# Fitting an Antibody to a Maritimibacter Tail Terminator

A tryptophan, set beside a proline in a loop just beyond a helix, marks this site on the tail terminator from Maritimibacter. The binder is an antibody Fv. Every structure and outcome here is a prediction, and none rests on measurement.

Target sequence: MTHPRKAYRDAVRTALSAHADLSGVAACRAWALPKNDEELPAFTVVTRDERAEMDTGDNASRNVELAVVLKCAGGDEIEDTLDGYSEAIEAVVIDVLDSWPTELPFYQVTRVLTQVEGGSKKRIGTLEIHFAITRYADEGAQS

Starting antibody: VH: QVQLQQSGAELVKPGASVKLSCKASGYIFTRNKMYWVKQRPGQGLEWIGEIDTNTGETNFNEKFKSKATLTVDKSSSTAYMQLSSLTSEDSAVYYCTRGYLQGYWGQGTLVTVSA VL: DIQMTQSPASLSVSVGETVTITCRASENIKGSLAWYQQKQGKSPQLLVYAASNLLDGVPSRFSGSGSGTQYSLKINSLQSEDFGSYYCQHHDSSSLTFGGGTKLEIK

Predicted starting complex, target first:
Amino acid sequence: MTHPRKAYRDAVRTALSAHADLSGVAACRAWALPKNDEELPAFTVVTRDERAEMDTGDNASRNVELAVVLKCAGGDEIEDTLDGYSEAIEAVVIDVLDSWPTELPFYQVTRVLTQVEGGSKKRIGTLEIHFAITRYADEGAQS
Amino acid sequence: QVQLQQSGAELVKPGASVKLSCKASGYIFTRNKMYWVKQRPGQGLEWIGEIDTNTGETNFNEKFKSKATLTVDKSSSTAYMQLSSLTSEDSAVYYCTRGYLQGYWGQGTLVTVSA
Amino acid sequence: DIQMTQSPASLSVSVGETVTITCRASENIKGSLAWYQQKQGKSPQLLVYAASNLLDGVPSRFSGSGSGTQYSLKINSLQSEDFGSYYCQHHDSSSLTFGGGTKLEIK
């Protein structure tokens, strides 16, 4: 049985890896992406935060934060490149969650962050896209 | 609980058309795509195409692009596949399945094309 | 187009044996692979997604593995209910491809 956080990470990572607009972007399992240009572009999928809530009566929910982090190297066009990746990543993650093989989760995009570092000829761009994913547990389920 | 209920078996003549249905329940119909799959007797599974149940946009296996037409009726949560110009090669079981990770499948509809 | 080559096409085995079914992709599919079981006269049932993730309710005697172009489904201690056909499947943004299938029969 796959832990729910691992299930989301693995499904999203494999779907992103298979998408044509991301075919040249390496999929990594690490929390932090490499800094060397030779290892870019690269992305990772992480679940860094989960909050448990109990509503009135019998319902419990888990709010999982899933983030896709991508780094690329580029020049003057790097912001346009990151925007293109942002559109592709959001579309893929939404498709995965809307097509979940069991009960469909509730989700929303909560944050998009872009950072650019480096000099005029060699820039490193970082993109983070965050999704809040809500899942419900059966009454009496172990935490 | 998620269910995909498909229409009953069809016995049709060559050259005719048939329209198969797949009624969804137990989930929000417009949140995912519906996929259609062909299986000839004793053979493997073959993807026909998919339809976005919210927008109506379709994507087909090139082999079936002129054979199959996919539609949806949101009000009844039902997906349809029409097969045209039927030949004996179209005799098969046809499945609908929900989602990118095909976790839920209809029971299949047998189509038999016979003179 | 990505092609999926599944082997063996059929396999005759006894209850209690361990079985491995192999699926090869024509190019690196980066773990985007699922395994399905289809019992005679029934629709396919998802067993494994993302190469190695078991769907809830699938017995732990099933396991998926692989990377790149080579993937396997392993069934340990085969039970009578495990006989049937097995299919690997890959899909991407443009298409969905099944392997040719493996028929698992009682010896």
């Amino acid at each position: 049985m796959t832990h729910p956080r691992k299930a989301y990470r693995d499904a999203v990572r494999t779907a992103l890896s298979a998408h044509a607009d991301l075919s040249g972007v390496a999929a990594c399992r690490a929390w932090a992406l490499p800094k060397n240009d030779e290892e870019l572009p690269a992305f990772t999928v992480v679940t860094r935060d989960e909050r448990a809530e109990m509503d009135t009566g019998d319902n419990a929910s888990r709010n999982v934060e899933l983030a896709v982090v991508l780094k690329c190297a580029g020049g003057d066009e790097i912001e346009d490149t990151l925007d293109g990746y942002s559109e592709a990543i959001e579309a893929v993650v939404i498709d995965v969650l809307d097509s979940w093989p069991t009960e469909l989760p509730f989700y929303q995009v909560t944050r998009v962050l872009t950072q650019v570092e480096g000099g005029s000829k060699k820039r490193i761009g970082t993109l983070e896209i965050h999704f809040a994913i809500t899942r419900y547990a059966d009454e009496g389920a172990q935490s | 609980q998620v269910q995909l209920q498909q229409s009953g078996a069809e016995l049709v003549k060559p050259g005719a058309s048939v329209k198969l249905s797949c009624k969804a329940s137990g989930y929000i119909f417009t949140r995912n795509k519906m996929y259609w799959v062909k299986q000839r007797p004793g053979q493997g599974l073959e993807w026909i195409g998919e339809i976005d149940t919210n927008t109506g946009e379709t994507n087909f296996n090139e082999k079936f692009k002129s054979k199959a037409t996919l539609t949806v009726d949101k009000s009844s949560s039902t997906a349809y596949m029409q097969l045209s110009s039927l030949t004996s090669e179209d005799s098969a079981v046809y499945y609908c399945t929900r989602g990118y990770l095909q976790g839920y499948w209809g029971q299949g509809t047998l189509v038999t094309v016979s003179a | 187009d990505i092609q999926m080559t599944q082997s063996p096409a059929s396999l005759s085995v006894s209850v209690g044996e361990t079985v491995t079914i192999t699926c090869r992709a024509s190019e690196n599919i980066k773990g985007s692979l699922a395994w399905y079981q289809q019992k005679q006269g029934k629709s396919p049932q998802l067993l494994v997604y993302a190469a190695s993730n078991l769907l809830d309710g699938v017995p732990s005697r099933f396991s998926g593995s692989g990377s790149g172009t080579q993937y396997s489904l392993k069934i340990n201690s085969l039970q009578s209910e495990d006989f049937g056909s097995y299919y690997c499947q890959h899909h991407d943004s443009s298409s969905l491809t099944f392997g040719g299938g493996t028929k698992l029969e009682i010896k």

Numbering runs sequentially along each chain. Antibody residues are labelled heavy or light. Each variant is built on, and compared with, the best design so far, called the reference.

## Variant 1

Problem: What does threonine in place of heavy Tyr100 do?

Solution: The variant underperforms badly in silico, with no reliable pose. In CDR-H3, tyrosine rests against target Ala15 and Val96 while its backbone hydrogen-bonds to target Ser99. Threonine is probably too short to cover this nonpolar patch.

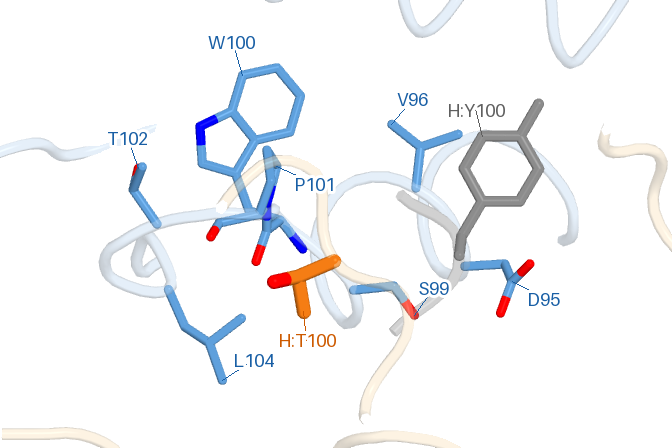
Threonine at heavy 100 (orange) overlays the earlier tyrosine (gray), near target Val96, Ser99 and Trp100 (blue). The close-ups each come from a single predicted structure, whose polar contacts are dashed; the text counts only contacts that most of the models share.

## Variant 2

Problem: How do threonine in place of heavy Gly99 and serine in place of light Asp92 fare?

Solution: The modelled interface deteriorates sharply, leaving the pose uncertain. The glycine only grazes target Ser99, and the aspartate lies against target Ala18. A branched side chain may crowd CDR-H3, but either replacement could be responsible.

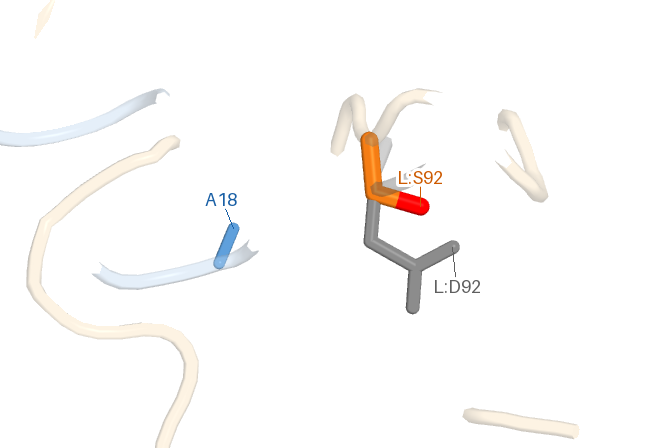
Serine in place of light Asp92, overlaid on the earlier pose beside target Ala18.

## Variant 3

Problem: What follows from asparagine in place of heavy Ile28 and lysine in place of heavy Gly99?

Solution: This pair falls far short in silico and yields no dependable pose. The isoleucine has no lasting target contact, so suspicion, though not proof, falls on the loss of glycine.

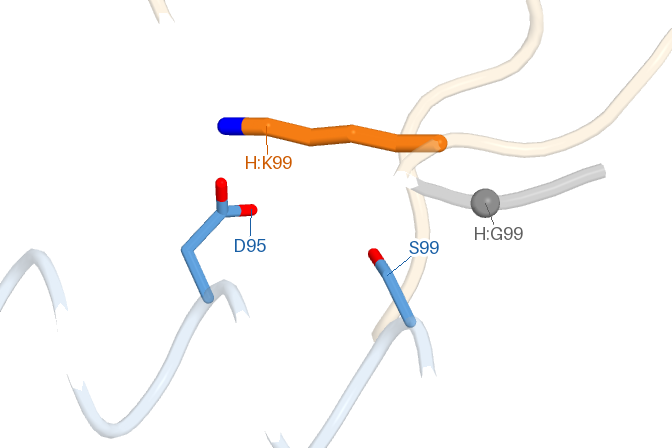
Lysine in place of heavy Gly99, overlaid on the earlier pose near target Asp95 and Ser99.

## Variant 4

Problem: What comes of histidine in place of heavy Arg31 and aspartate in place of light Gly31?

Solution: The variant outperforms the reference in silico and succeeds it. The arginine forms a salt bridge with target Asp98 and reaches target Leu104 and Pro105; histidine contacts just Asp98, through packing and a hydrogen bond. The light aspartate adds a salt bridge with target Arg29, where glycine merely brushes target Thr14. Heavy Asn32 also moves its hydrogen bond from target Asp98 to Asp95. Either replacement may supply the gain.

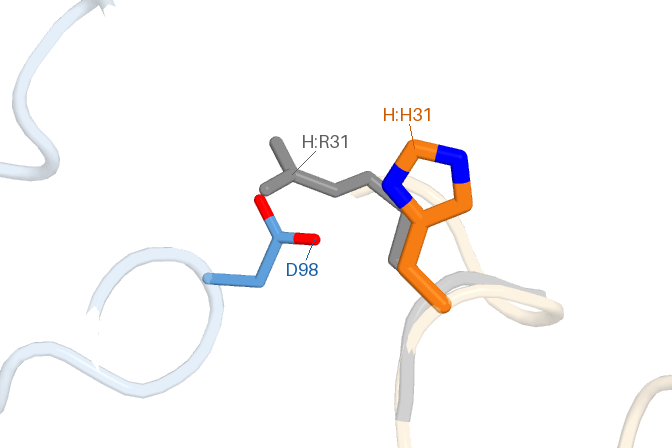
Histidine in place of heavy Arg31 beside target Asp98, with the old binder overlaid on the new pose.

## Variant 5

Problem: How does the design take lysine in place of heavy Gly26, arginine in place of heavy Gly99 and lysine in place of light Ala50?

Solution: It underperforms by a wide margin in silico, without a trustworthy pose. The glycines skim the target, and the alanine sits against target Asp10 and Thr14. Long cationic side chains may not fit, despite nearby acids.

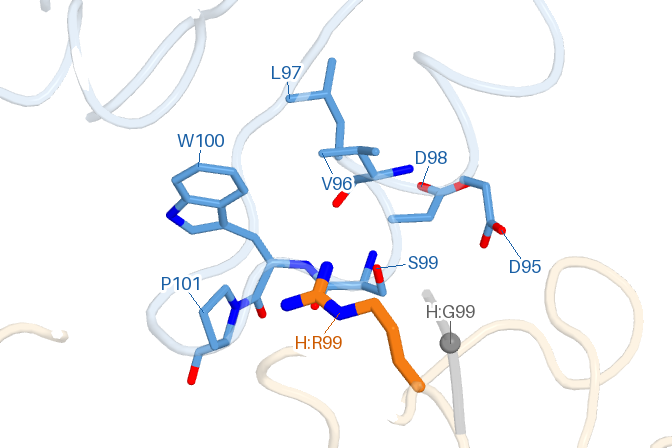
Arginine in place of heavy Gly99, overlaid on the earlier pose near target Asp95, Asp98 and Ser99.

## Variant 6

Problem: What about tyrosine in place of heavy His31, threonine in place of heavy Leu101 and tyrosine in place of light Ser52?

Solution: The modelled interface deteriorates severely, and no convincing pose emerges. Leucine covers target Ser99, Trp100 and Pro101, a surface that polar threonine may fill poorly. The histidine's bond to target Asp98 is also at stake, while the serine has no regular contact.

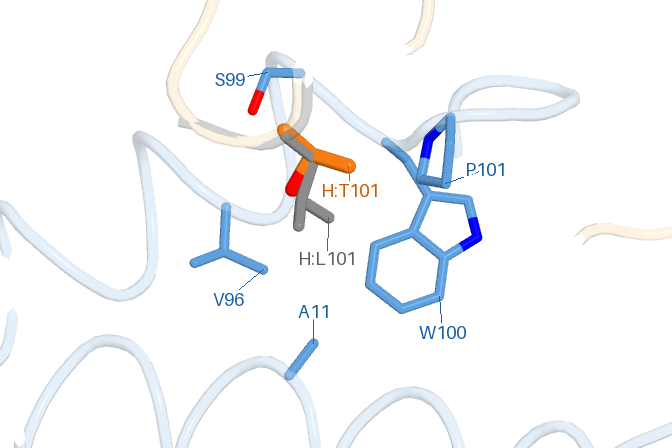
Threonine in place of heavy Leu101, with target Val96, Trp100 and Pro101.

## Variant 7

Problem: What results from asparagine in place of light Lys30, tyrosine in place of light Asn53 and aspartate in place of light His91?

Solution: In silico, the trio underperforms heavily and its placement is uncertain. The original lysine hydrogen-bonds to target Ser23's backbone and Asn53 to target Asp10, while the histidine scarcely meets target Ala18. Disturbing these polar contacts may be costly.

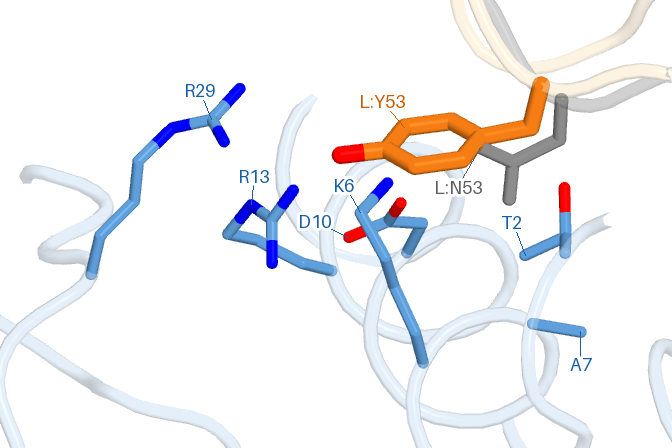
Tyrosine in place of light Asn53, overlaid on the earlier pose near target Lys6, Ala7 and Asp10.

## Variant 8

Problem: What if asparagine in place of light Lys30 and tyrosine in place of light Asn53 accompany valine in place of light Leu55?

Solution: The modelled interface deteriorates greatly. Asparagine still touches target Ser17 but loses the Ser23 bond. Tyrosine keeps a bond to target Asp10 and adds contacts with target Thr2, Lys6 and Ala7. Valine holds target Pro101 but releases Thr102. Several neighbouring contacts shift, so the tyrosine's wider reach may come at the expense of overall fit.

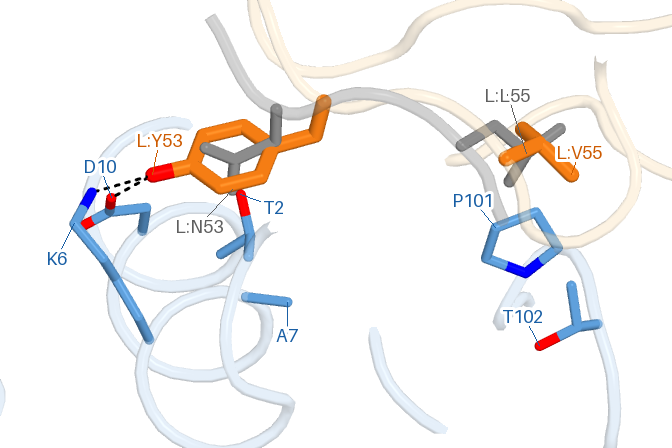
Tyrosine in place of light Asn53 and valine in place of light Leu55, with target Lys6, Asp10 and Pro101.

## Variant 9

Problem: What does valine in place of light Leu55 do alone?

Solution: The modelled interface improves, and this becomes the reference. Valine again keeps target Pro101 and gives up Thr102, while light Tyr49 gains contact with target Trp100. The shorter side chain may let the loop settle closer. Variant 8's loss thus points to its other two replacements.

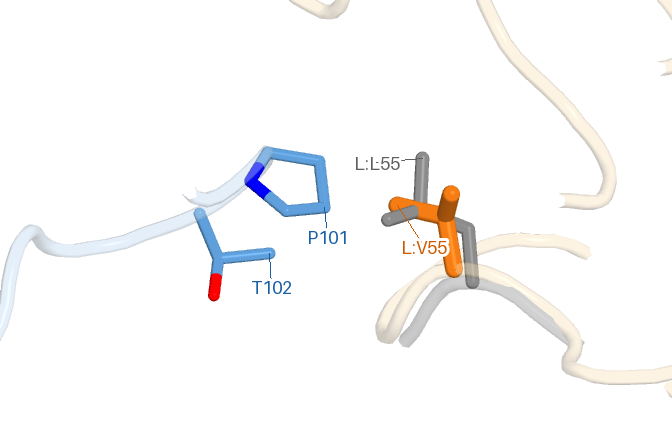
Valine in place of light Leu55, beside target Pro101 and Thr102.

## Variant 10

Problem: How does tyrosine in place of heavy Gly99 fare?

Solution: It underperforms in silico. The ring presses on target Asp95, which glycine only skirts, but heavy Asn32 and the heavy Tyr100 backbone both lose hydrogen bonds to that aspartate. Heavy Val2 also leaves target Leu104. Glycine appears to leave room for its neighbours' bonds.

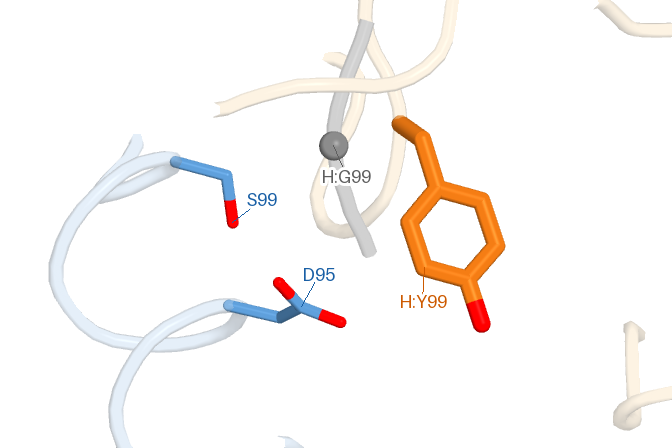
Tyrosine in place of heavy Gly99, with target Asp95 and Ser99.

## Variant 11

Problem: What follows from phenylalanine in place of heavy Tyr100, arginine in place of light Leu54 and glutamate in place of light Ser93?

Solution: The modelled interface deteriorates. Phenylalanine retains target Ala15 and Asp95, but trades target Val96 for Ala18 and loses the backbone bond to target Ser99. Arginine finds no stable partner, where leucine grazes target Thr2. Glutamate preserves serine's contacts with target His19 and Ala20, adding a backbone bond to Ala18. The shifted ring is a plausible but unproven cause.

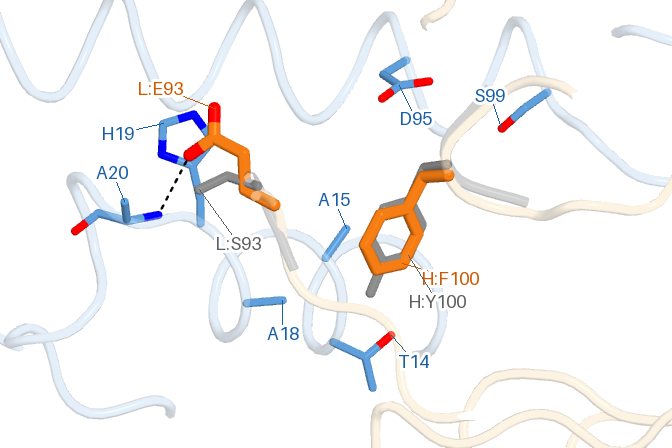
Phenylalanine in place of heavy Tyr100 and glutamate in place of light Ser93, with target Ala15, Ala18 and His19.

## Variant 12

Problem: What comes of proline in place of heavy Thr53, asparagine in place of light Ser32 and leucine in place of light Ser93?

Solution: This variant outperforms in silico and takes over as the reference. Asparagine hydrogen-bonds to target Ser17 and the Thr14 backbone, where serine hardly reaches the helix. Leucine gives up a bond to target Ala20 but lies against target Ala18 and His19. Neither proline nor threonine holds a target contact. The light-chain changes plausibly outweigh a few lost packing contacts, though none is tested alone.

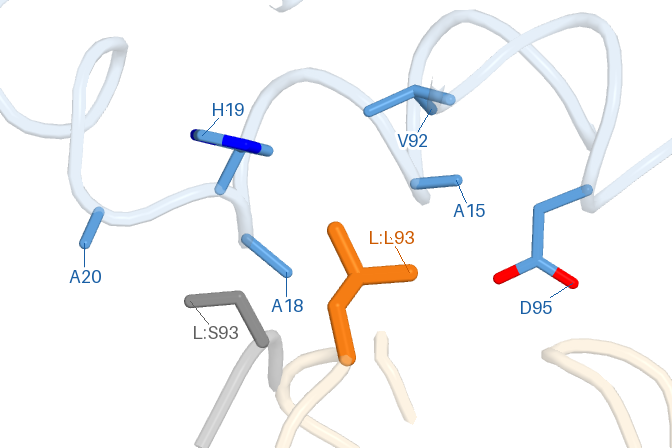
Leucine in place of light Ser93, near target Ala18, His19 and Ala20.

## Variant 13

Problem: What about phenylalanine in place of heavy Leu101, tyrosine in place of light Lys30 and glutamine in place of light His91?

Solution: The result is a steep deterioration of the modelled interface. Phenylalanine extends to target Ala11 and Val96 but loses leucine's backbone bond to target Ser99. Tyrosine has only a glancing hold on target Ser17, and glutamine, like histidine, just brushes target Ala18. Heavy His31 loses its bond to target Tyr107, suggesting that added bulk displaces the heavy chain.

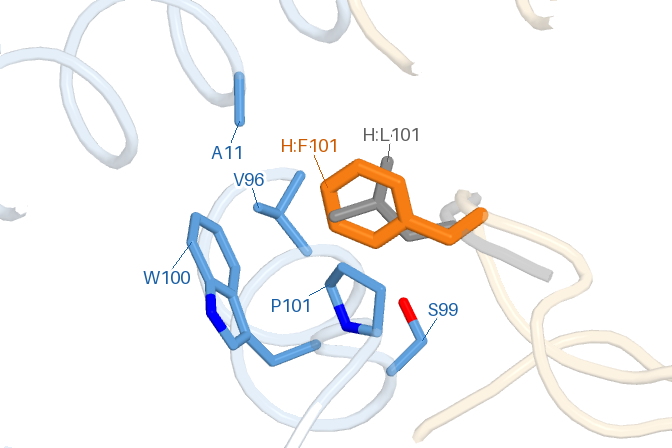
Phenylalanine in place of heavy Leu101, with target Ala11, Val96 and Trp100.

## Variant 14

Problem: How do aspartate in place of heavy Asn32, tyrosine in place of heavy Gly99 and methionine in place of light Lys30 fare?

Solution: They underperform drastically in silico, giving no credible pose. The asparagine bonds to target Asp95 and touches Asp98, both likely to repel an aspartate. Tyrosine is already unfavorable alone, and the lysine's contact with target Ser17 may also suffer.

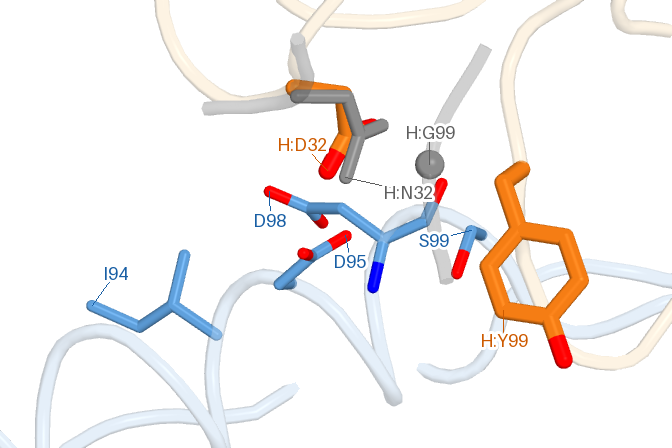
Aspartate in place of heavy Asn32 and tyrosine in place of heavy Gly99, overlaid on the earlier pose near target Asp95 and Asp98.

## What the target wants

Variant 12, which carries forward the replacements of variants 4 and 9, is the best overall. It far outperforms the starting antibody in silico, with a confidently predicted interface.

Final antibody: VH: QVQLQQSGAELVKPGASVKLSCKASGYIFTHNKMYWVKQRPGQGLEWIGEIDPNTGETNFNEKFKSKATLTVDKSSSTAYMQLSSLTSEDSAVYYCTRGYLQGYWGQGTLVTVSA VL: DIQMTQSPASLSVSVGETVTITCRASENIKDNLAWYQQKQGKSPQLLVYAASNLVDGVPSRFSGSGSGTQYSLKINSLQSEDFGSYYCQHHDLSSLTFGGGTKLEIK

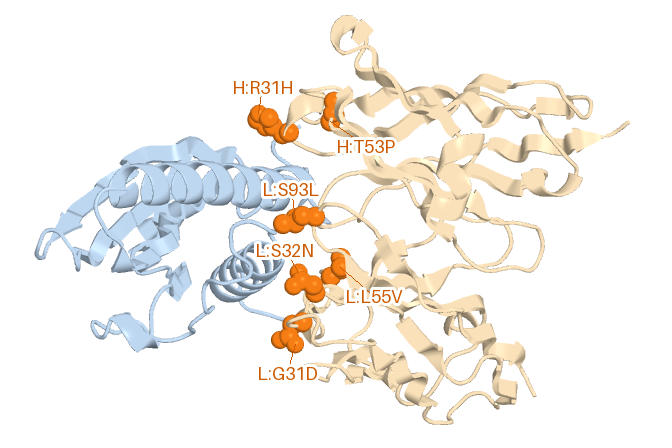
The final complex, with the target pale blue, the binder pale orange and the changed side chains as orange spheres.

At target Asp95 and Asp98, the predictions favor hydrogen-bond donors: heavy His31 and Asn32. In CDR-H3, they favor glycine at heavy 99, tyrosine at heavy 100 over target Ala15 and Val96, and leucine at heavy 101 against target Trp100 and Pro101. Compact, nonpolar light Val55 also suits that proline.

Along the target's first helix, they favor amides at light 53 and 32, bonding to Asp10, Thr14 and Ser17, with light Leu93 covering Ala18 and His19. Many of these preferences come from grouped replacements and remain tentative.

The predictions most clearly disfavor shrinking heavy Tyr100 to threonine and adding bulk at heavy 99. Less directly, they argue against an acid at heavy 32 and against replacing heavy Leu101, light Lys30 or light Asn53.